# Shaping a nanobody against a nucleotidyltransferase domain protein

Target sequence: MSVEGISELKETAVAYQAAVQFPALNDPRYPVHRVARSLDPYLRVIVERFQPERIILFGSYAYGQPDEHSDFDLLIIRRNIISEKASNMEIAGAFWDVPGQRPSFTILSKTPERIADRLAVKSPFYEEILGKGLEVYVAS

Starting nanobody (VHH): EVQLVESGGGLVQAGGSLRLFCAASGFTDDDYVAAWLRQAPGKRREWVALINSDGDTAYADSVKDRFTISRDNAKNTVSLQMNSLKPEDTAIYFCARQDSDNNILWGQGTQVTVSS

Co-folded model of the target and the binder:
């Protein structure tokens, strides 16, 4: 098999991969289940473009009382980012590829190492997110 | 009613430069996020560049280090400087703004054609 043939097979394999699914969005214990269709395509963009390790939904759609003005609050755990601000901006930019009415988002990018650091100092904010949040995606 | 109008598109040789402008007609405030997107024939519209109200920017990988988004709040304009243009940059370019109420306003688009 030639180098060109190997490259073509890799492209074909990628084209046949099943779309990523987010079954946690349908858990009726979490308010987000009522609006899963609004969030699903954005999670798909994040996973397909940025290959995060984990995505955790926090805030009112995970453990509060959301309304029509509430944000989807996302903690996105990624490796190999230049900076958290740059990662947040790239993700926000990619959301423009999703057609239709766009929900409000709060995006927090962290590396696994930075999350470990926040937990080592017992940050109440990150303990709440990781303890009460809904893990909507984990990389295999 | 606020409308976005793009200008500055046209035909340019590969390796050349163009500057696109997006002007808002009507009343707006500065609390918006602006984006440039593009759509090549037969392809999906894709995001190109983003600038928020604080002036922070982000770019798609395909244009990083070649394109620069900027905003001038006094003139109510957003611009896209495009350098080192490639035939693959040929597309209709759209500006868009998202306000603090999450409403999105779109421009009508301007054609950029990069010849080899």
């Amino acid at each position: 098999m030639s180098v060109e043939g190997i490259s073509e097979l890799k492209e074909t394999a990628v084209a046949y991969q099943a779309a990523v699914q987010f079954p946690a969005l349908n858990d009726p214990r979490y308010p987000v289940h009522r609006v899963a269709r609004s969030l699903d395509p954005y999670l798909r963009v994040i996973v397909e473009r940025f290959q995060p390790e984990r995505i955790i939904l926090f805030g009112s759609y995970a453990y509060g009382q959301p309304d029509e003005h509430s944000d989807f609050d996302l903690l996105i755990i990624r490796r190999n980012i230049i900076s958290e601000k740059a990662s947040n901006m790239e993700i926000a930019g990619a959301f423009w590829d999703v057609p239709g009415q766009r929900p409000s988002f709060t995006i927090l990018s962290k590396t696994p190492e930075r999350i470990a650091d926040r937990l080592a100092v017992k940050s109440p904010f990150y303990e709440e997110i990781l303890g009460k949040g809904l893990e909507v995606y984990v990389a295999s | 009613e606020v409308q976005l109008v793009e200008s500055g598109g046209g035909l340019v040789q590969a390796g050349g430069s163009l500057r696109l402008f997006c002007a808002a007609s009507g009343f707006t405030d500065d609390d918006y996020v602006a984006a440039w997107l593009r759509q090549a024939p037969g392809k999906r519209r894709e995001w190109v560049a983003l600038i928020n109200s604080d002036g922070d920017t982000a770019y798609a990988d395909s244009v990083k280090d070649r394109f620069t988004i900027s905003r001038d709040n006094a003139k109510n304009t957003v611009s896209l400087q495009m350098n080192s243009l490639k035939p693959e940059d040929t597309a209709i370019y759209f500006c868009a703004r998202q306000d603090s109420d999450n409403n999105i306003l779109w421009g009508q688009g301007t054609q950029v054609t990069v010849s080899s």

The target is a polymerase beta nucleotidyltransferase domain-containing protein from Verrucomicrobiota. The site comprises helical residues between target K85 and D97, with a neighboring loop at R102 to S104. Initially, the binder's CDR2 covers target M89, while CDR1, CDR3 and framework residues surround target W96. Numbering runs sequentially along each chain, without an antibody scheme.

All structures and binding outcomes here are computational estimates, not measurements. Each variant is made from, and compared with, the best design so far, called the parent.

## 1. T57N

What happens when CDR2 takes the change T57N?

Prediction: Computed affinity is about the same, and the parent stays. Threonine and asparagine both only graze target M89, which suggests that neither contributes much.

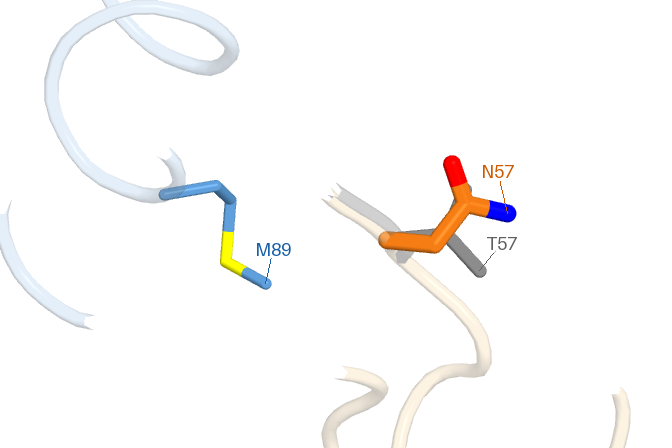
T57N near target M89, with the old side chain gray, the new one orange and target residues blue. Here and below, any dashes link polar atoms that lie close in one sampled model; the text counts only contacts that most of the models share.

## 2. D56Y

How does D56Y, trading a CDR2 acid for an aromatic ring, fare?

Prediction: Predicted affinity is far lower, so D56 stays. The aspartate lies against target K85 and M89 and forms a salt bridge with the lysine. The variant cannot be placed reliably; the lost charge, the added bulk or both may be responsible.

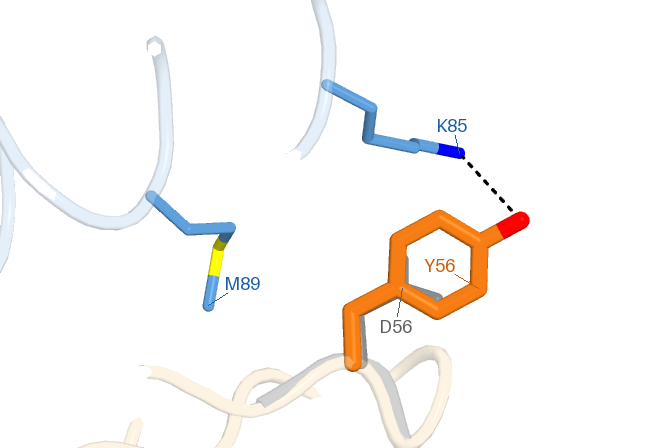
D56Y beside target K85 and M89.

## 3. A35V

What does A35V in CDR1 do?

Prediction: The change is computed to be favorable, and this variant becomes the parent. Both side chains touch target W96, but valine's extra methyl groups probably fill the space beside the ring better. Elsewhere, binder R45 gains a hydrogen bond to the target W96 backbone. Binder W47 and L50 lose contact with that tryptophan, and L50 also with target G93.

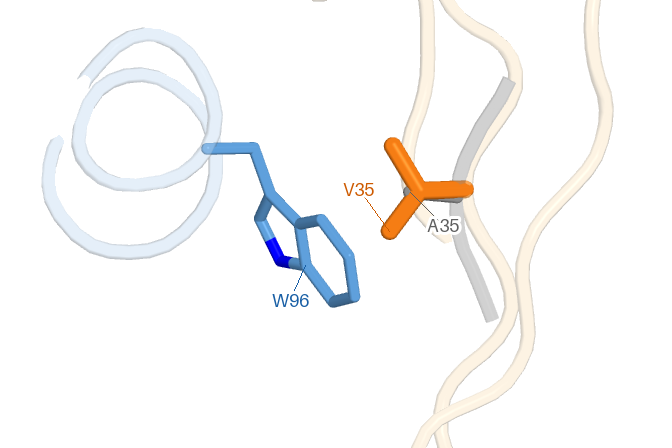
A35V beside target W96.

## 4. A96L and I104Y

What follows from combining A96L and I104Y in CDR3?

Prediction: Modelled affinity falls sharply, and neither change is kept. Binder A96 and I104 both touch target W96 in the parent, whereas the variant has no dependable binding geometry. Larger side chains may crowd the tryptophan, though their individual effects cannot be separated.

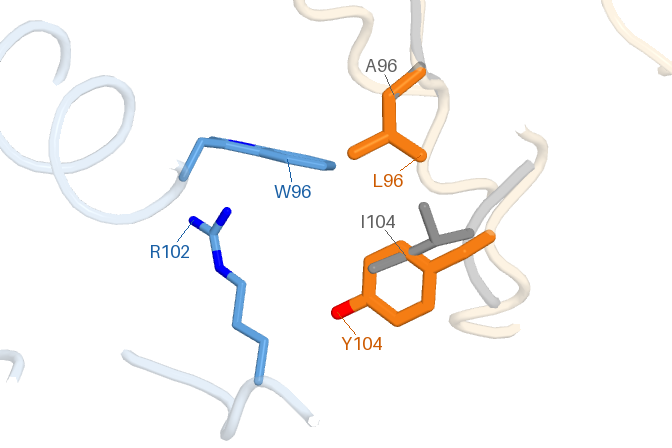
A96L and I104Y laid onto the parent's pose, with target W96 and R102.

## 5. V35Y

How does the CDR1 contact respond to V35Y?

Prediction: This is computed to be strongly unfavorable, so valine remains. V35 rests against target W96, and with tyrosine no convincing complex emerges. The ring plausibly needs more room than this position offers.

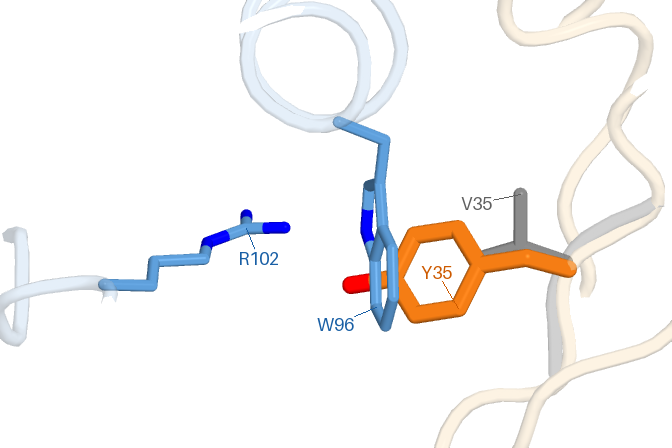
V35Y overlaid on the parent's pose, with target W96 and R102.

## 6. D56E

What if D56E lengthens the CDR2 acid by one carbon?

Prediction: Expected affinity is essentially unchanged, and the parent stands. Glutamate preserves the salt bridge to target K85 and the packing against K85 and M89, while binder I104 gains contact with target R102. Taken with D56Y, this suggests that charge matters more than exact length.

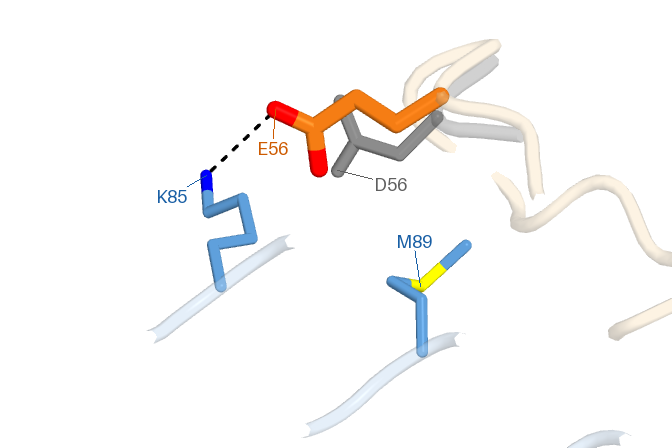
D56E with target K85 and M89.

## 7. V35W

Where does V35W leave the design?

Prediction: Predicted affinity is much lower, and the change is dropped. Valine's contact with target W96 gives way to an uncertain binding arrangement. Two tryptophans can stack, but only given space, and here the indole, like tyrosine, is probably too large.

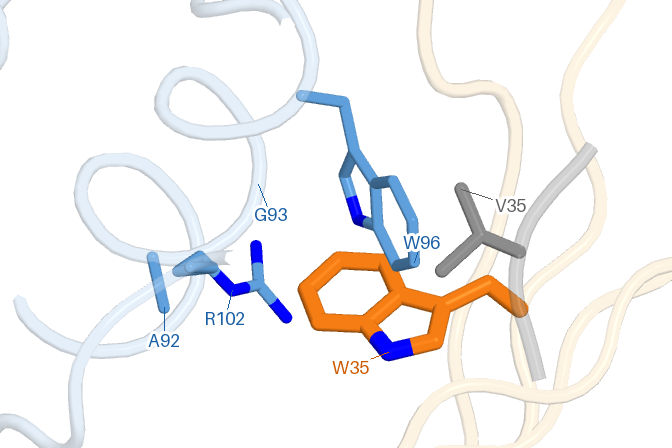
V35W among target A92, G93, W96 and R102.

## 8. Q98R and N102G

What do Q98R and N102G do together in CDR3?

Prediction: Computed affinity is higher, and both changes carry forward. Binder R98 keeps glutamine's contact with target W96 and hydrogen-bonds to target S104, despite lying near the positive target R102. Binder N102 bonds to that serine in the parent, whereas G102 makes no lasting contact. The bond from binder R45 to the target W96 backbone also disappears. Arginine's reach or glycine's flexibility could help, but neither can be credited alone.

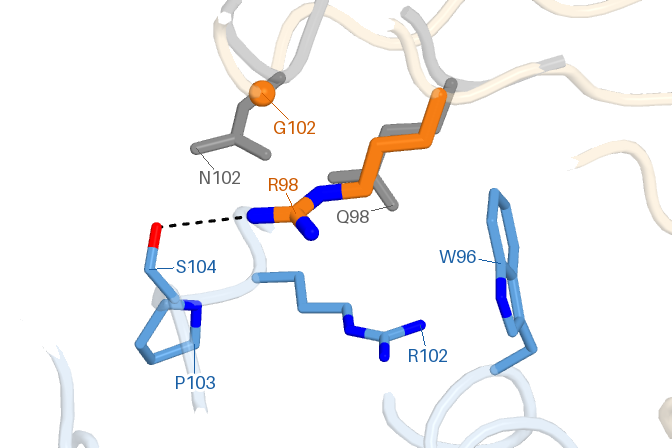
Q98R and N102G with target W96, R102, P103 and S104.

## 9. N52V and R98K

How does N52V in CDR2 fare alongside R98K in CDR3?

Prediction: The pair is computed to be highly unfavorable and is set aside. In the parent, binder N52 touches target M89, and binder R98 spans target W96 and S104. The variant's contacts cannot be assigned with confidence. Valine removes a polar amide, and lysine lacks arginine's flat, hydrogen-bonding guanidinium; either loss could matter.

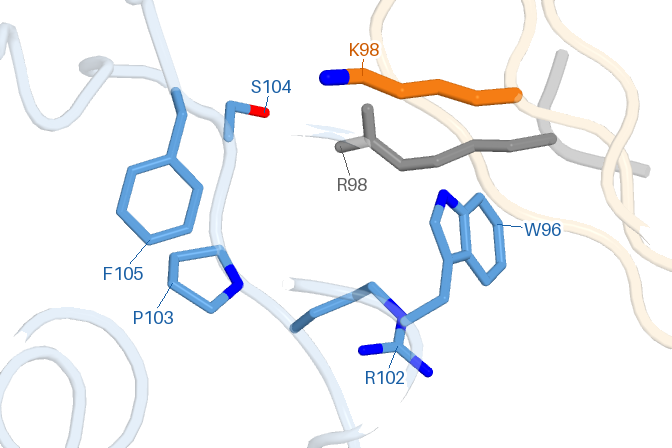
R98K with target W96 and residues R102 to F105.

## 10. I104E

What happens when I104E puts an acid in place of a hydrophobic CDR3 residue?

Prediction: Predicted affinity is higher, making this the new parent. Like isoleucine, glutamate lies against target W96, and it adds a salt bridge to target R102. Its negative charge may also ease repulsion between that arginine and binder R98.

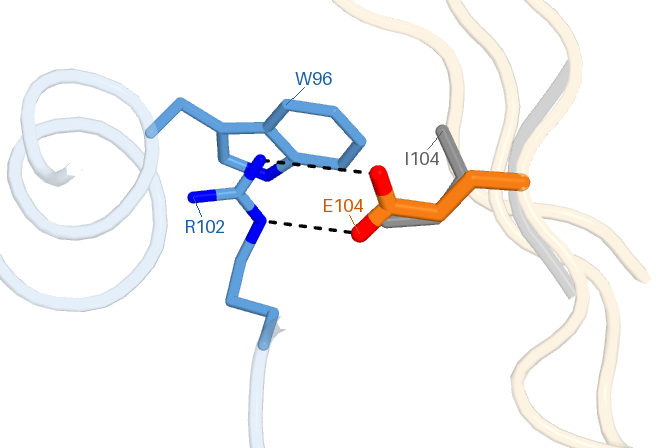
I104E beside target W96 and R102.

## 11. R98L

What comes of removing a positive CDR3 charge with R98L?

Prediction: Modelled affinity is far lower, so arginine stays. In this parent, binder R98 contacts target W96 and R102 and hydrogen-bonds to target S104 and the R102 backbone. Leucine yields no trustworthy placement. Those bonds, which its side chain cannot make, appear to outweigh the cost of neighboring like charges.

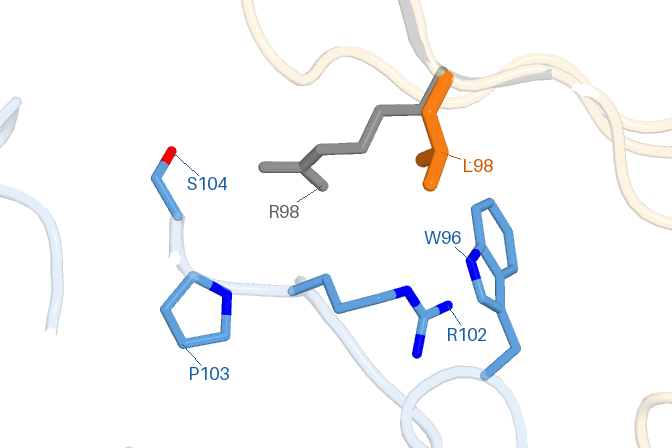
R98L laid onto the parent's pose, with target W96, R102, P103 and S104.

## 12. L50R

How is L50R received in CDR2?

Prediction: It is computed to be very unfavorable, and leucine is retained. L50 sits against target M89, A92 and G93, while the arginine variant finds no well-defined fit. This largely nonpolar stretch of helix probably accommodates a long, charged side chain poorly.

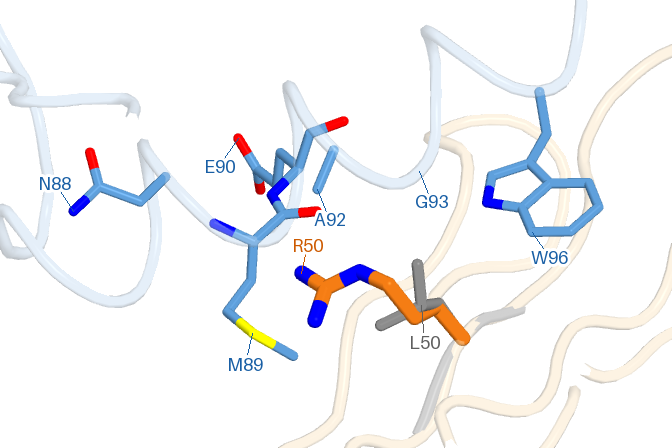
L50R overlaid on the parent's pose, near target M89, A92, G93 and W96.

## 13. A58Y

What is the effect of A58Y, also in CDR2?

Prediction: Expected affinity drops steeply, leaving the parent in place. Binder A58 nestles against target M89 and E90. How the tyrosine variant would sit is unresolved, but the approach to the helix may be too close for a ring.

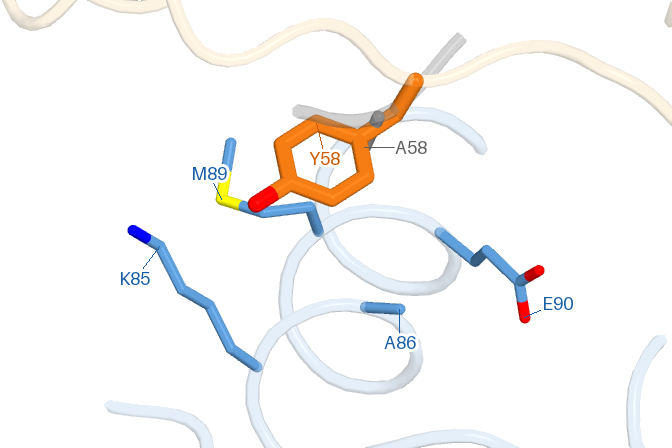
A58Y with target K85, A86, M89 and E90.

## 14. N52D

What does turning an amide into an acid with N52D do?

Prediction: Computed affinity holds roughly level, so N52 stays. Aspartate keeps the contact with target M89, and both it and binder D54 gain salt bridges to target K85. Binder L50, meanwhile, loses touch with the methionine. These effects may cancel, or a lysine already paired with binder D56 may gain little from further partners.

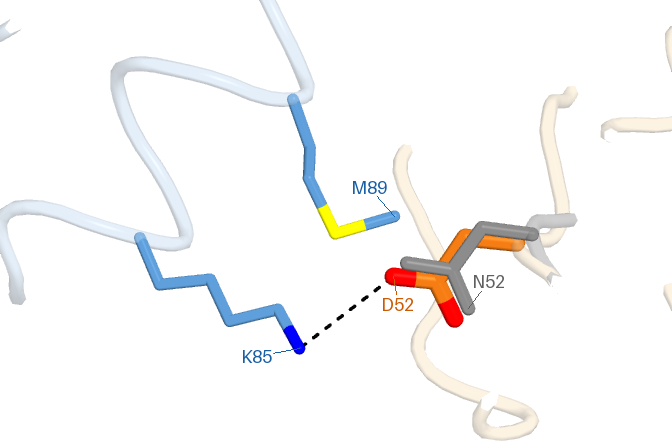
N52D beside target K85 and M89.

## 15. V35T

How does V35T, exchanging a methyl for a hydroxyl, turn out?

Prediction: Predicted affinity is lower, and valine is kept. Both residues touch target W96, and binder W47 regains contact with it, so contacts alone do not explain the decline. Since the shapes are similar, burying a polar hydroxyl is a plausible cost.

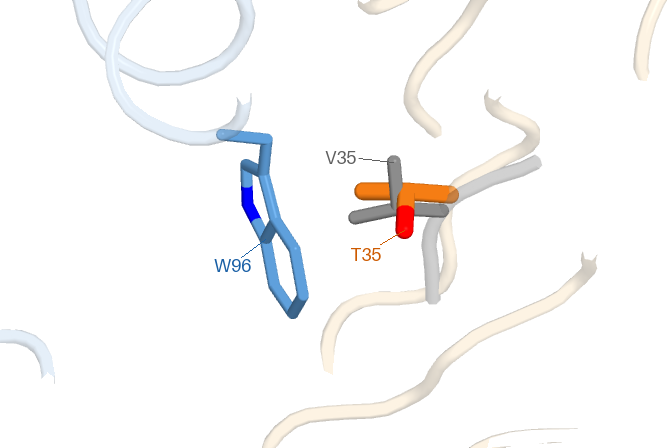
V35T beside target W96.

## What does this target want from a binder?

The best design carries A35V, Q98R, N102G and I104E. Its interface is confidently modelled, and its predicted affinity is far higher than the starting nanobody's.

Final sequence: EVQLVESGGGLVQAGGSLRLFCAASGFTDDDYVAVWLRQAPGKRREWVALINSDGDTAYADSVKDRFTISRDNAKNTVSLQMNSLKPEDTAIYFCARRDSDGNELWGQGTQVTVSS

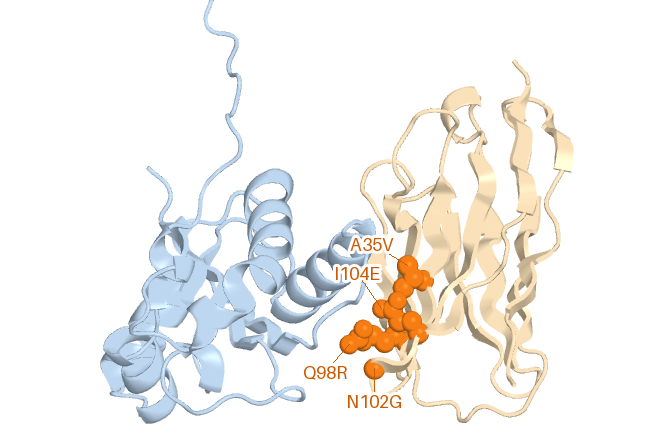
The final complex, with the target pale blue, the binder pale orange and side chains that differ from the start as orange spheres.

The predictions favor a close fit around target W96, supplied by binder V35, L37, A96, R98, E104 and W106. At position 35, compact, nonpolar valine does best among the residues tried. Toward the target loop, they favor arginine at binder 98 for hydrogen bonding and glutamate at binder 104 to pair with target R102. Binder G102 accompanies these, though its own contribution is untested.

Along the helix, binder W47 contacts target G93, A94 and D97, and binder K64 pairs with target E90, neither having been varied. The favored CDR2 has leucine at 50, a small residue at 58 and either acid at 56, facing target K85. Asparagine or aspartate serves at 52.

The predictions argue against aromatic rings at binder 35, 56 or 58, a hydroxyl at 35, arginine at 50 and leucine at 98. They also disfavor A96L paired with I104Y, and N52V paired with R98K.